Shaping a nanobody against ribosomal protein uL30

Our target is the large ribosomal subunit protein uL30 from Chloroflexota, and our binder is a nanobody of 113 residues. Every structure here is computed, and every outcome comes from comparing predicted interfaces rather than from measurement.

The target sequence is MSSNKPETEHEVPAMDGINGPRLRVTLVKSPTKFNERQKRTVRALGLRHMHQTVEHVDGPVARGMVAKVAHLVEVEEVK

The starting nanobody is DVQLQASGGGSVQAGGSLRLSCVASQNIFRFYAMGWYRQVPGSQRERVALISNDGIDYAGSVEGRFTISRDNAKNSIYLQMNNLKPEDSAVYYCRALGPGIYWGQGTQVTVSS

The two are predicted to dock like this:
């Protein structure tokens, strides 16, 4: 009754998503003085503290969020 | 794809001024933030200024001396650099950030004391 290895682990497909291109986003300006929409976008990016850095999968959603708060964050592409 | 062409670099004495230009190959201001970065050999690129529909930002080291602006009719942004200092010497790059991320080629700025 060996474990379920028959899926031959299905492991392969899941790994590609993890290693795709990413955006590294750093909060470099305080959002305190800005409108509520911009503050929500900063939090949606996962940025809660000054100088915090997060990574996101590089895609249309992440790029759209970053563009709306580009004046508050620094963005680096990671391959 | 968006192509960016930066120009306007050169050599000036400290206290002088230069105006950098960056022309985009198409109208991108609706969806893109645009900015200027600079790099000294051996260091990472640093953001100098950024302009978007949602805001403008400057690095603290250039605030009050540099002004970013844009001209929608010419698909261009500009960096007016006044009261230049030797530490402003670098290669300056234009960047567009939005649905795509694009860099222009560098333009050298050299400030002599």
């Amino acid at each position: 009754m060996s474990s379920n290895k028959p899926e031959t682990e299905h492991e392969v497909p899941a790994m590609d998503g993890i290693n795709g291109p990413r955006l590294r986003v750093t909060l470099v300006k305080s959002p305190t003085k800005f409108n509520e929409r911009q503050k929500r976008t900063v939090r949606a990016l996962g940025l809660r503290h000054m100088h915090q850095t997060v990574e996101h999968v590089d895609g249309p959603v992440a790029r759209g969020m970053v563009a709306k708060v580009a004046h508050l964050v620094e963005v680096e592409e990671v391959k | 794809d968006v192509q960016l062409q930066a120009s306007g670099g050169g050599s000036v004495q400290a206290g002088g001024s230069l105006r950098l230009s960056c022309v985009a190959s198409q109208n991108i201001f609706r969806f893109y933030a645009m900015g200027w970065y600079r790099q000294v050999p051996g260091s990472q690129r640093e953001r100098v200024a950024l302009i978007s529909n949602d805001g403008i930002d400057y690095a603290g080291s250039v605030e009050g001396r540099f002004t970013i602006s844009r001209d929608n009719a010419k698909n261009s942004i500009y960096l007016q650099m006044n009261n230049l200092k030797p530490e402003d010497s670098a290669v300056y790059y234009c960047r567009a950030l939005g649905p795509g991320i694009y860099w222009g080629q560098g333009t050298q700025v050299t400030v002599s004391s």

Residues are numbered sequentially along each chain, without an antibody numbering scheme.

How does the starting design sit? It lies across a helical stretch of the target and the strand that follows. From the nanobody's framework, Tyr37 hydrogen-bonds to target Glu74, and Arg47 to the backbone of target Ala70 and Val73. In CDR2, Leu50 rests against target Ala70 and His71, while Asp57 forms a salt bridge with Lys29 in a target loop, to which the backbone of binder Tyr58 also bonds.

In CDR3, Arg95 pairs with target Glu74 and bonds to the backbone of target Val75. Binder Leu97 leans on target Val66, the backbone of binder Pro99 bonds to target Arg63, and binder Ile101 lies against target Arg63 and Glu77. Each candidate carries one mutation in the nanobody and is compared with the parent, the best design so far.

Can you tell me whether L97F improves or worsens predicted binding? It worsens it greatly. In the parent, this CDR3 leucine meets Val66 on the target helix, but with phenylalanine the complex cannot be modelled reliably. Both side chains are hydrophobic, so the likely trouble is shape: a rigid ring may not fit where leucine does.

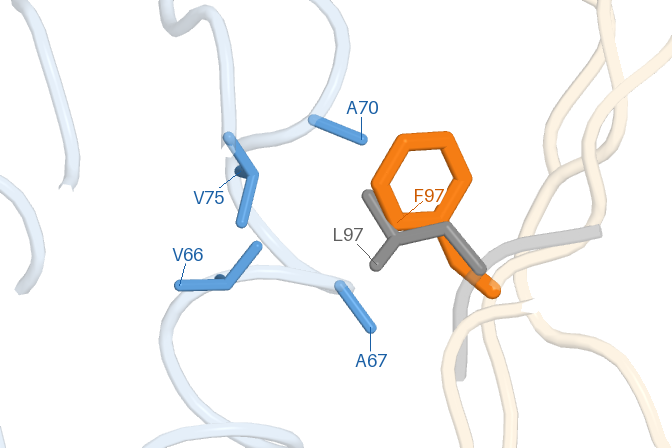
L97F beside target Val66, Ala67, Ala70 and Val75, with the old side chain in gray, the new one in orange and target residues in blue. In every panel, a dashed line is a polar contact in that particular model; the text counts only contacts that most of the models share.

Is G100Y predicted to strengthen or weaken binding? It is predicted to weaken it. Glycine and tyrosine alike only graze target Arg63 from this CDR3 position, and the neighboring Pro99 loses its backbone hydrogen bond to that arginine. The ring seems to disturb the loop while adding no useful contact.

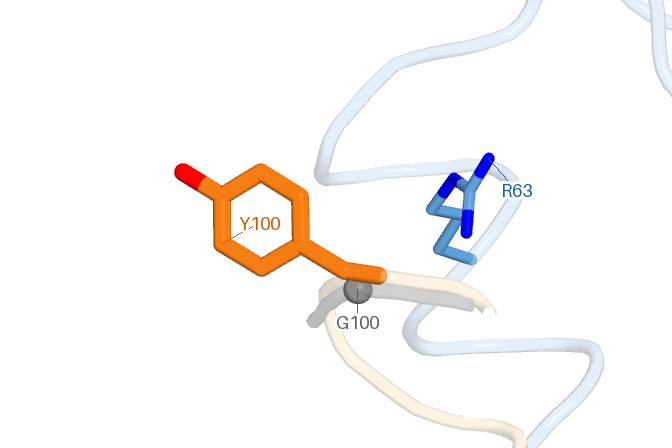
G100Y beside target Arg63.

Can G55L out-bind the parent in the model? No, it falls far short. Gly55 in CDR2 just brushes target His71, and the leucine candidate finds no dependable position on the target. Glycine allows backbone turns that other residues strain to make, which may be its job here.

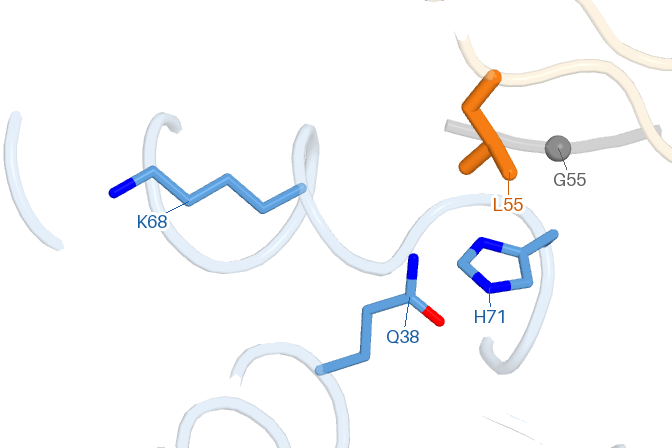
G55L with target Gln38, Lys68 and His71.

Does G100S improve or worsen computed binding? It worsens it sharply. The parent's glycine makes only glancing contact with target Arg63, yet with serine the placement of the nanobody becomes uncertain. The contacts do not explain why so small a side chain costs more than tyrosine.

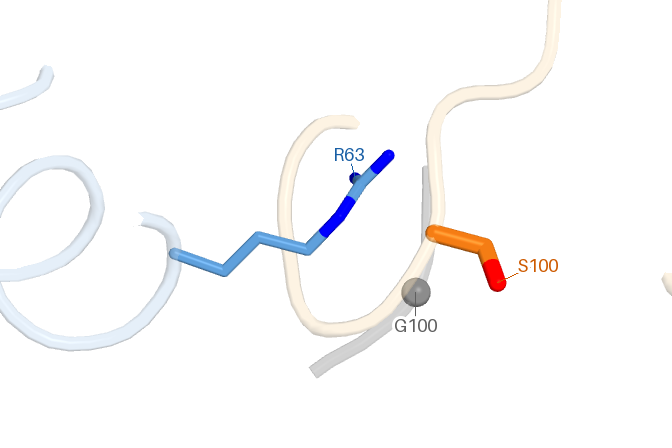
G100S beside target Arg63.

Would you expect P99S to strengthen or weaken binding? It is predicted to strengthen it. This CDR3 position gives up its backbone hydrogen bond to target Arg63, and binder Leu97 and Ile101 lose their contacts with target Val66 and Arg63, respectively. In exchange, Tyr32 of CDR1 settles against target Val66, Ala67 and Ala70. Removing proline's constraint plausibly lets the loop relax and brings that aromatic ring onto the nonpolar face of the helix. This candidate becomes the parent.

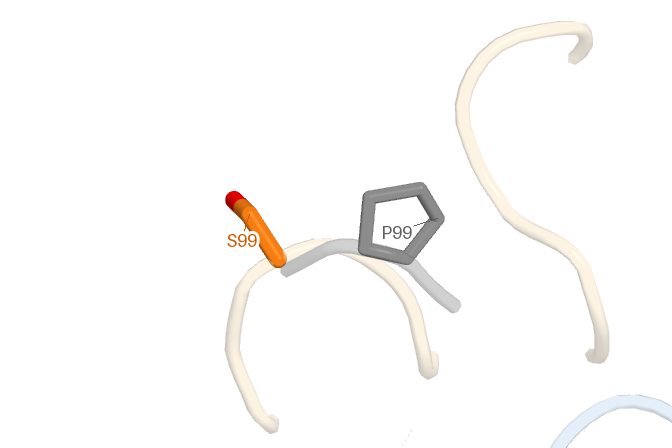
P99S, with no target residue near enough to be drawn.

Can G100R beat this new parent in predicted binding? Yes, it can. Arginine, like the glycine before it, only skims target Arg63 and Glu77. Its positive charge may suit the nearby glutamate, but no salt bridge appears, so that remains a guess. Tyrosine and serine were tried with Pro99 still next door, so the comparison among them is imperfect. The parent now carries P99S and G100R.

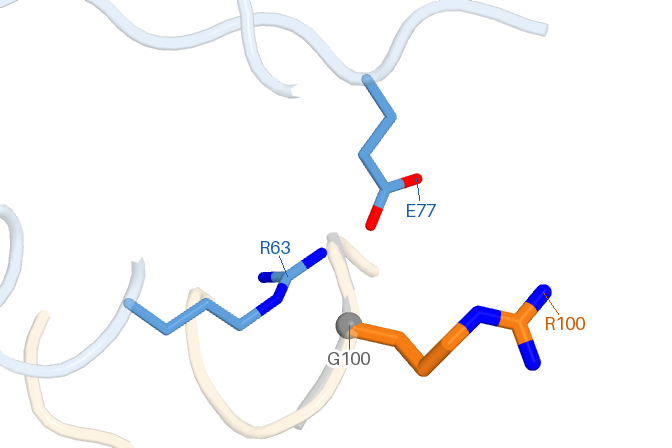
G100R with target Arg63 and Glu77.

What does D57G do to modelled binding, improve it or worsen it? It worsens it greatly. The CDR2 aspartate lies against target Lys29 and His71 and forms a salt bridge with the lysine, whereas glycine hardly reaches either. Binder Ile101 also loses contact with target Glu76. New hydrogen bonds appear, from binder Arg47 to the backbone of target Ala70 and His71 and from the backbone of binder Asp54 to target Gln38, but they apparently cannot replace the charge pair.

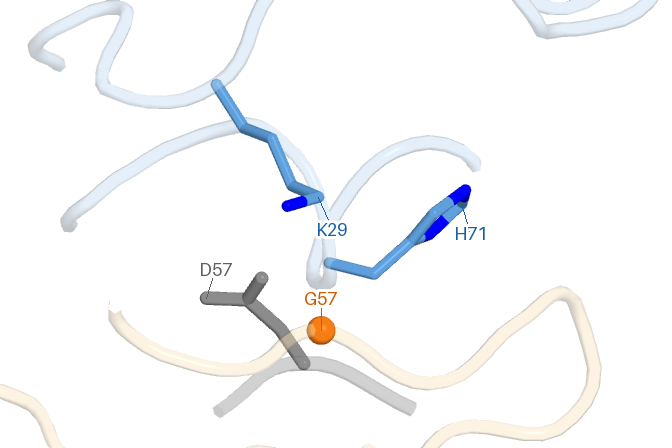
D57G with target Lys29 and His71.

Is D57E, which keeps the negative charge, predicted to strengthen or weaken binding? It is predicted to weaken it. Glutamate still touches target His71, but both the close contact and the salt bridge with target Lys29 are gone. Charge alone seems insufficient, and one extra carbon probably puts the carboxylate in the wrong place.

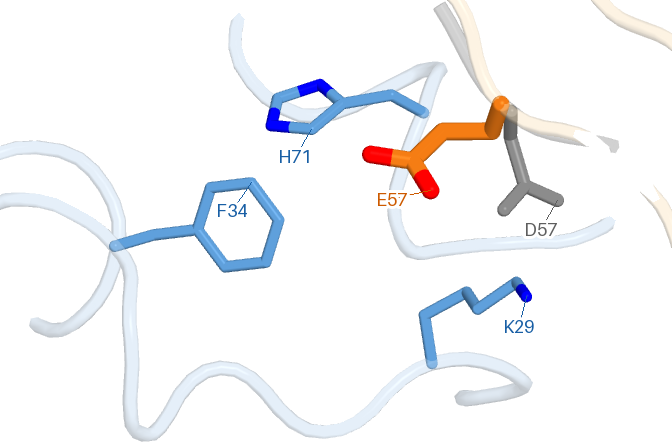
D57E with target Lys29, Phe34 and His71.

Can L50H be expected to out-bind the parent? No, it falls short by a wide margin. Leu50 in CDR2 covers target Ala70 and His71, and histidine leaves no trustworthy model of the complex. A polar ring is presumably a poor substitute for a hydrophobic side chain against an alanine's methyl group.

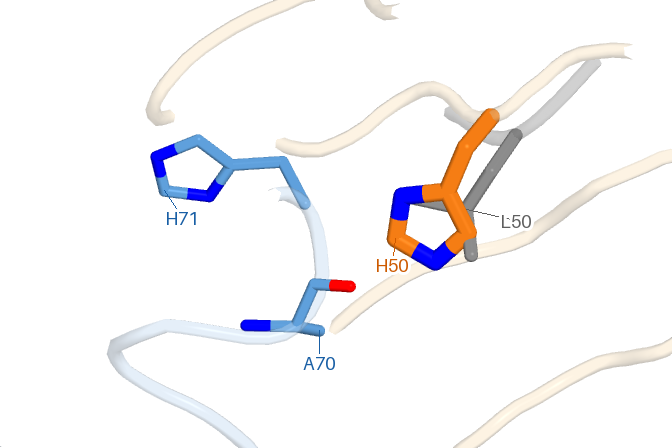
L50H with target Ala70 and His71.

Can you tell me whether L97V makes predicted binding better or worse? Much worse. In the current parent, this CDR3 leucine rests on Val75 of the target strand, and with valine no convincing arrangement emerges. Since the larger phenylalanine also fares badly, the position appears to need leucine's particular reach and shape.

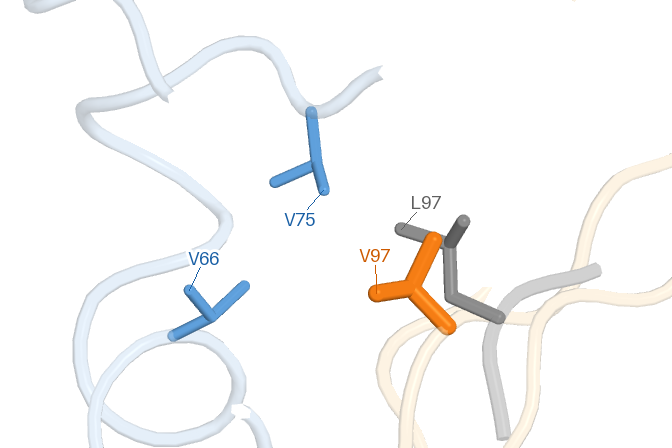
L97V with target Val66 and Val75.

Does the model have I101G strengthening or weakening binding? Weakening it, severely. Ile101 in CDR3 now runs along target Val75, Glu76 and Glu77, and its backbone hydrogen-bonds to Glu77. With glycine, the docking is no longer reliable. Glycine could in principle keep a backbone bond, so the side chain probably matters both for covering the strand and for steadying the loop.

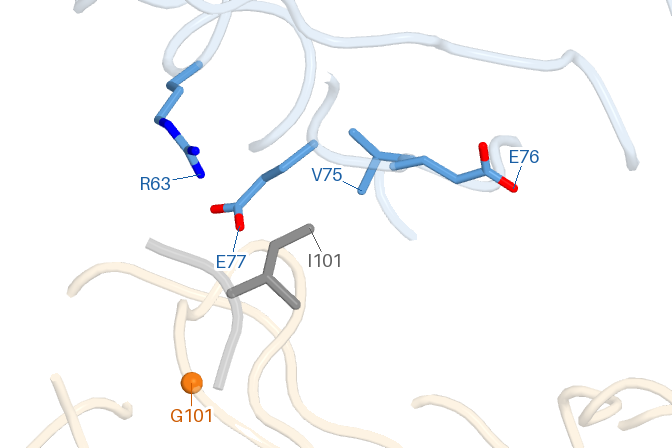
I101G laid onto the parent's pose, with target Arg63, Val75, Glu76 and Glu77.

Can I56T outdo the parent in computed binding? No, it falls short. This CDR2 isoleucine has only a faint contact with target His71, and threonine keeps no consistent contact with the target. So small a loss hardly explains the result, though isoleucine may help support the loop beside binder Asp57.

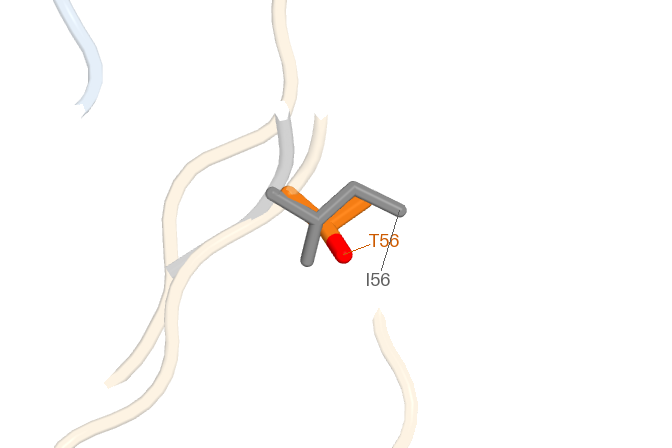
I56T, with no target residue close enough to appear.

Does D54S improve or worsen predicted binding? Neither; it looks neutral. The CDR2 aspartate lightly touches target Gln38, Ala67, Lys68 and His71, while serine hydrogen-bonds to the backbone of Ala67 and Lys68. Those bonds may merely offset the loss of a negative charge near the lysine. The parent keeps Asp54.

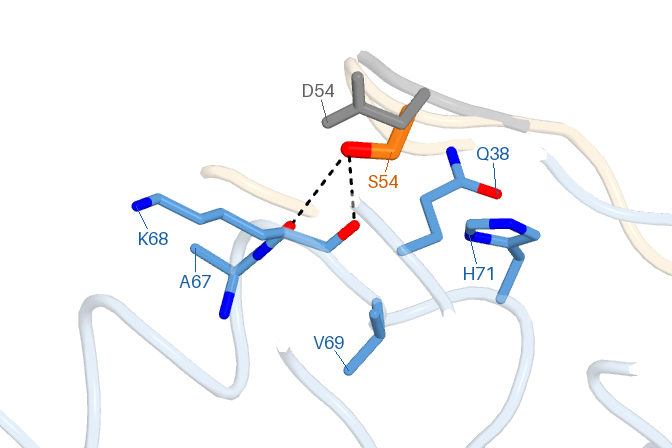
D54S with target Gln38, Ala67, Lys68, Val69 and His71.

Is S52T predicted to tighten or loosen binding? It is predicted to loosen it greatly. Ser52 in CDR2 grazes target Ala70 and His71, and threonine grazes only Ala70. The added methyl group may crowd the loop where it approaches the helix, although the contacts alone do not account for so large a drop.

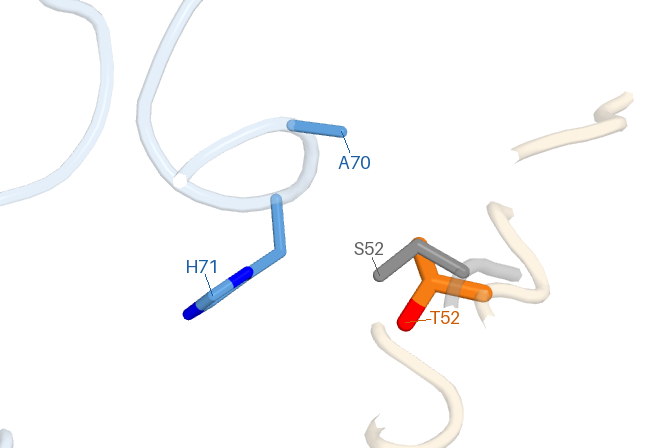
S52T with target Ala70 and His71.

Can Y32F out-bind the parent in the prediction? Yes, it can. Phenylalanine at this CDR1 position lies on the same target residues as tyrosine: Val66, Ala67 and Ala70. Their side chains offer a hydroxyl no hydrogen-bonding partner, so removing it likely makes the ring cheaper to bury. Y32F joins P99S and G100R in the parent.

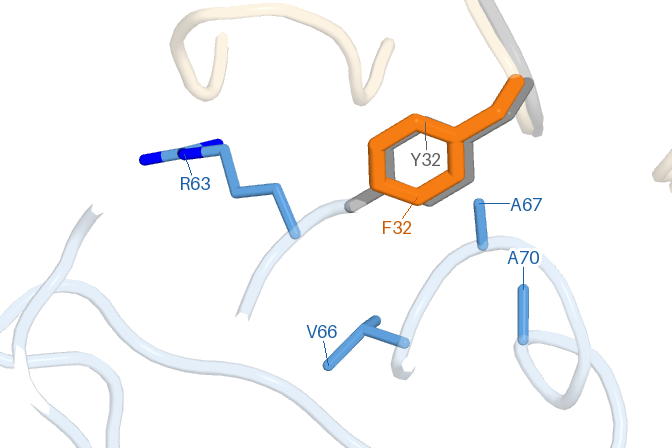
Y32F with target Arg63, Val66, Ala67 and Ala70.

Does D57I improve or worsen modelled binding? It worsens it greatly. Isoleucine keeps this CDR2 position against target Lys29 and His71, and binder Leu97 picks up contact with target Val75. But the salt bridge disappears, as does the hydrogen bond from the backbone of binder Tyr58 to target Lys29. All three replacements for Asp57 lose the bridge and fare worse, which suggests that filling the space is not enough.

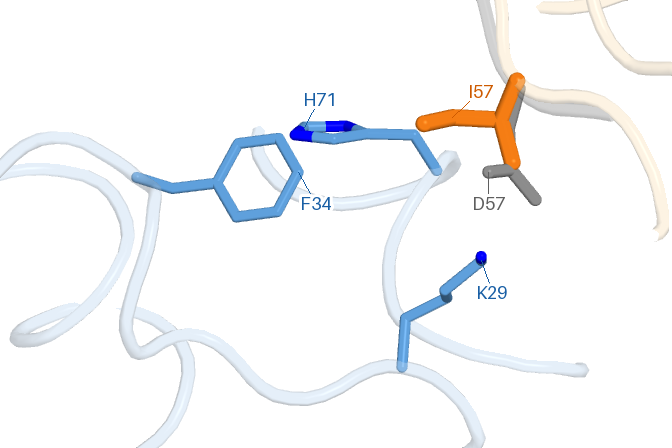
D57I with target Lys29, Phe34 and His71, the old binder laid onto the new pose.

The best design overall therefore carries Y32F, P99S and G100R. Its predicted binding is far better than that of the start, and its interface is modelled with confidence.

Its sequence is DVQLQASGGGSVQAGGSLRLSCVASQNIFRFFAMGWYRQVPGSQRERVALISNDGIDYAGSVEGRFTISRDNAKNSIYLQMNNLKPEDSAVYYCRALGSRIYWGQGTQVTVSS

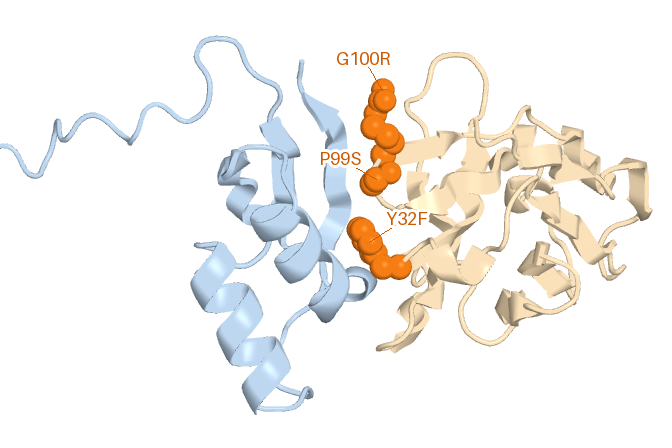
The whole final complex, with the target in pale blue, the binder in pale orange and the side chains that differ from the start as orange spheres.

So what does this target want from a binder? On its helix, the predictions favor nonpolar cover: phenylalanine at binder position 32 over target Val66, Ala67 and Ala70, and leucine at 50 against target Ala70 and His71. At target Lys29, they favor the short acidic side chain of binder Asp57, accompanied by the backbone bond from Tyr58.

Along the target strand, Glu74 is held by a hydrogen bond from binder Tyr37 and salt bridges from Arg47 and Arg95, though none of these is tested by mutation. Binder Ile101 supplies hydrophobic bulk along target Val75 to Glu77. In the rest of CDR3, the predictions favor leucine at 97, serine over proline at 99 and arginine at 100, with the backbones of Gly98 and Ser99 bonding to target Arg63 in the final model.

The same predictions argue against lengthening or neutralizing binder Asp57, putting a polar ring at 50, resizing Leu97 or stripping the side chain from Ile101. They also favor leaving binder Ser52, Gly55 and Ile56 alone, since even a residue that scarcely meets the target can be costly to change.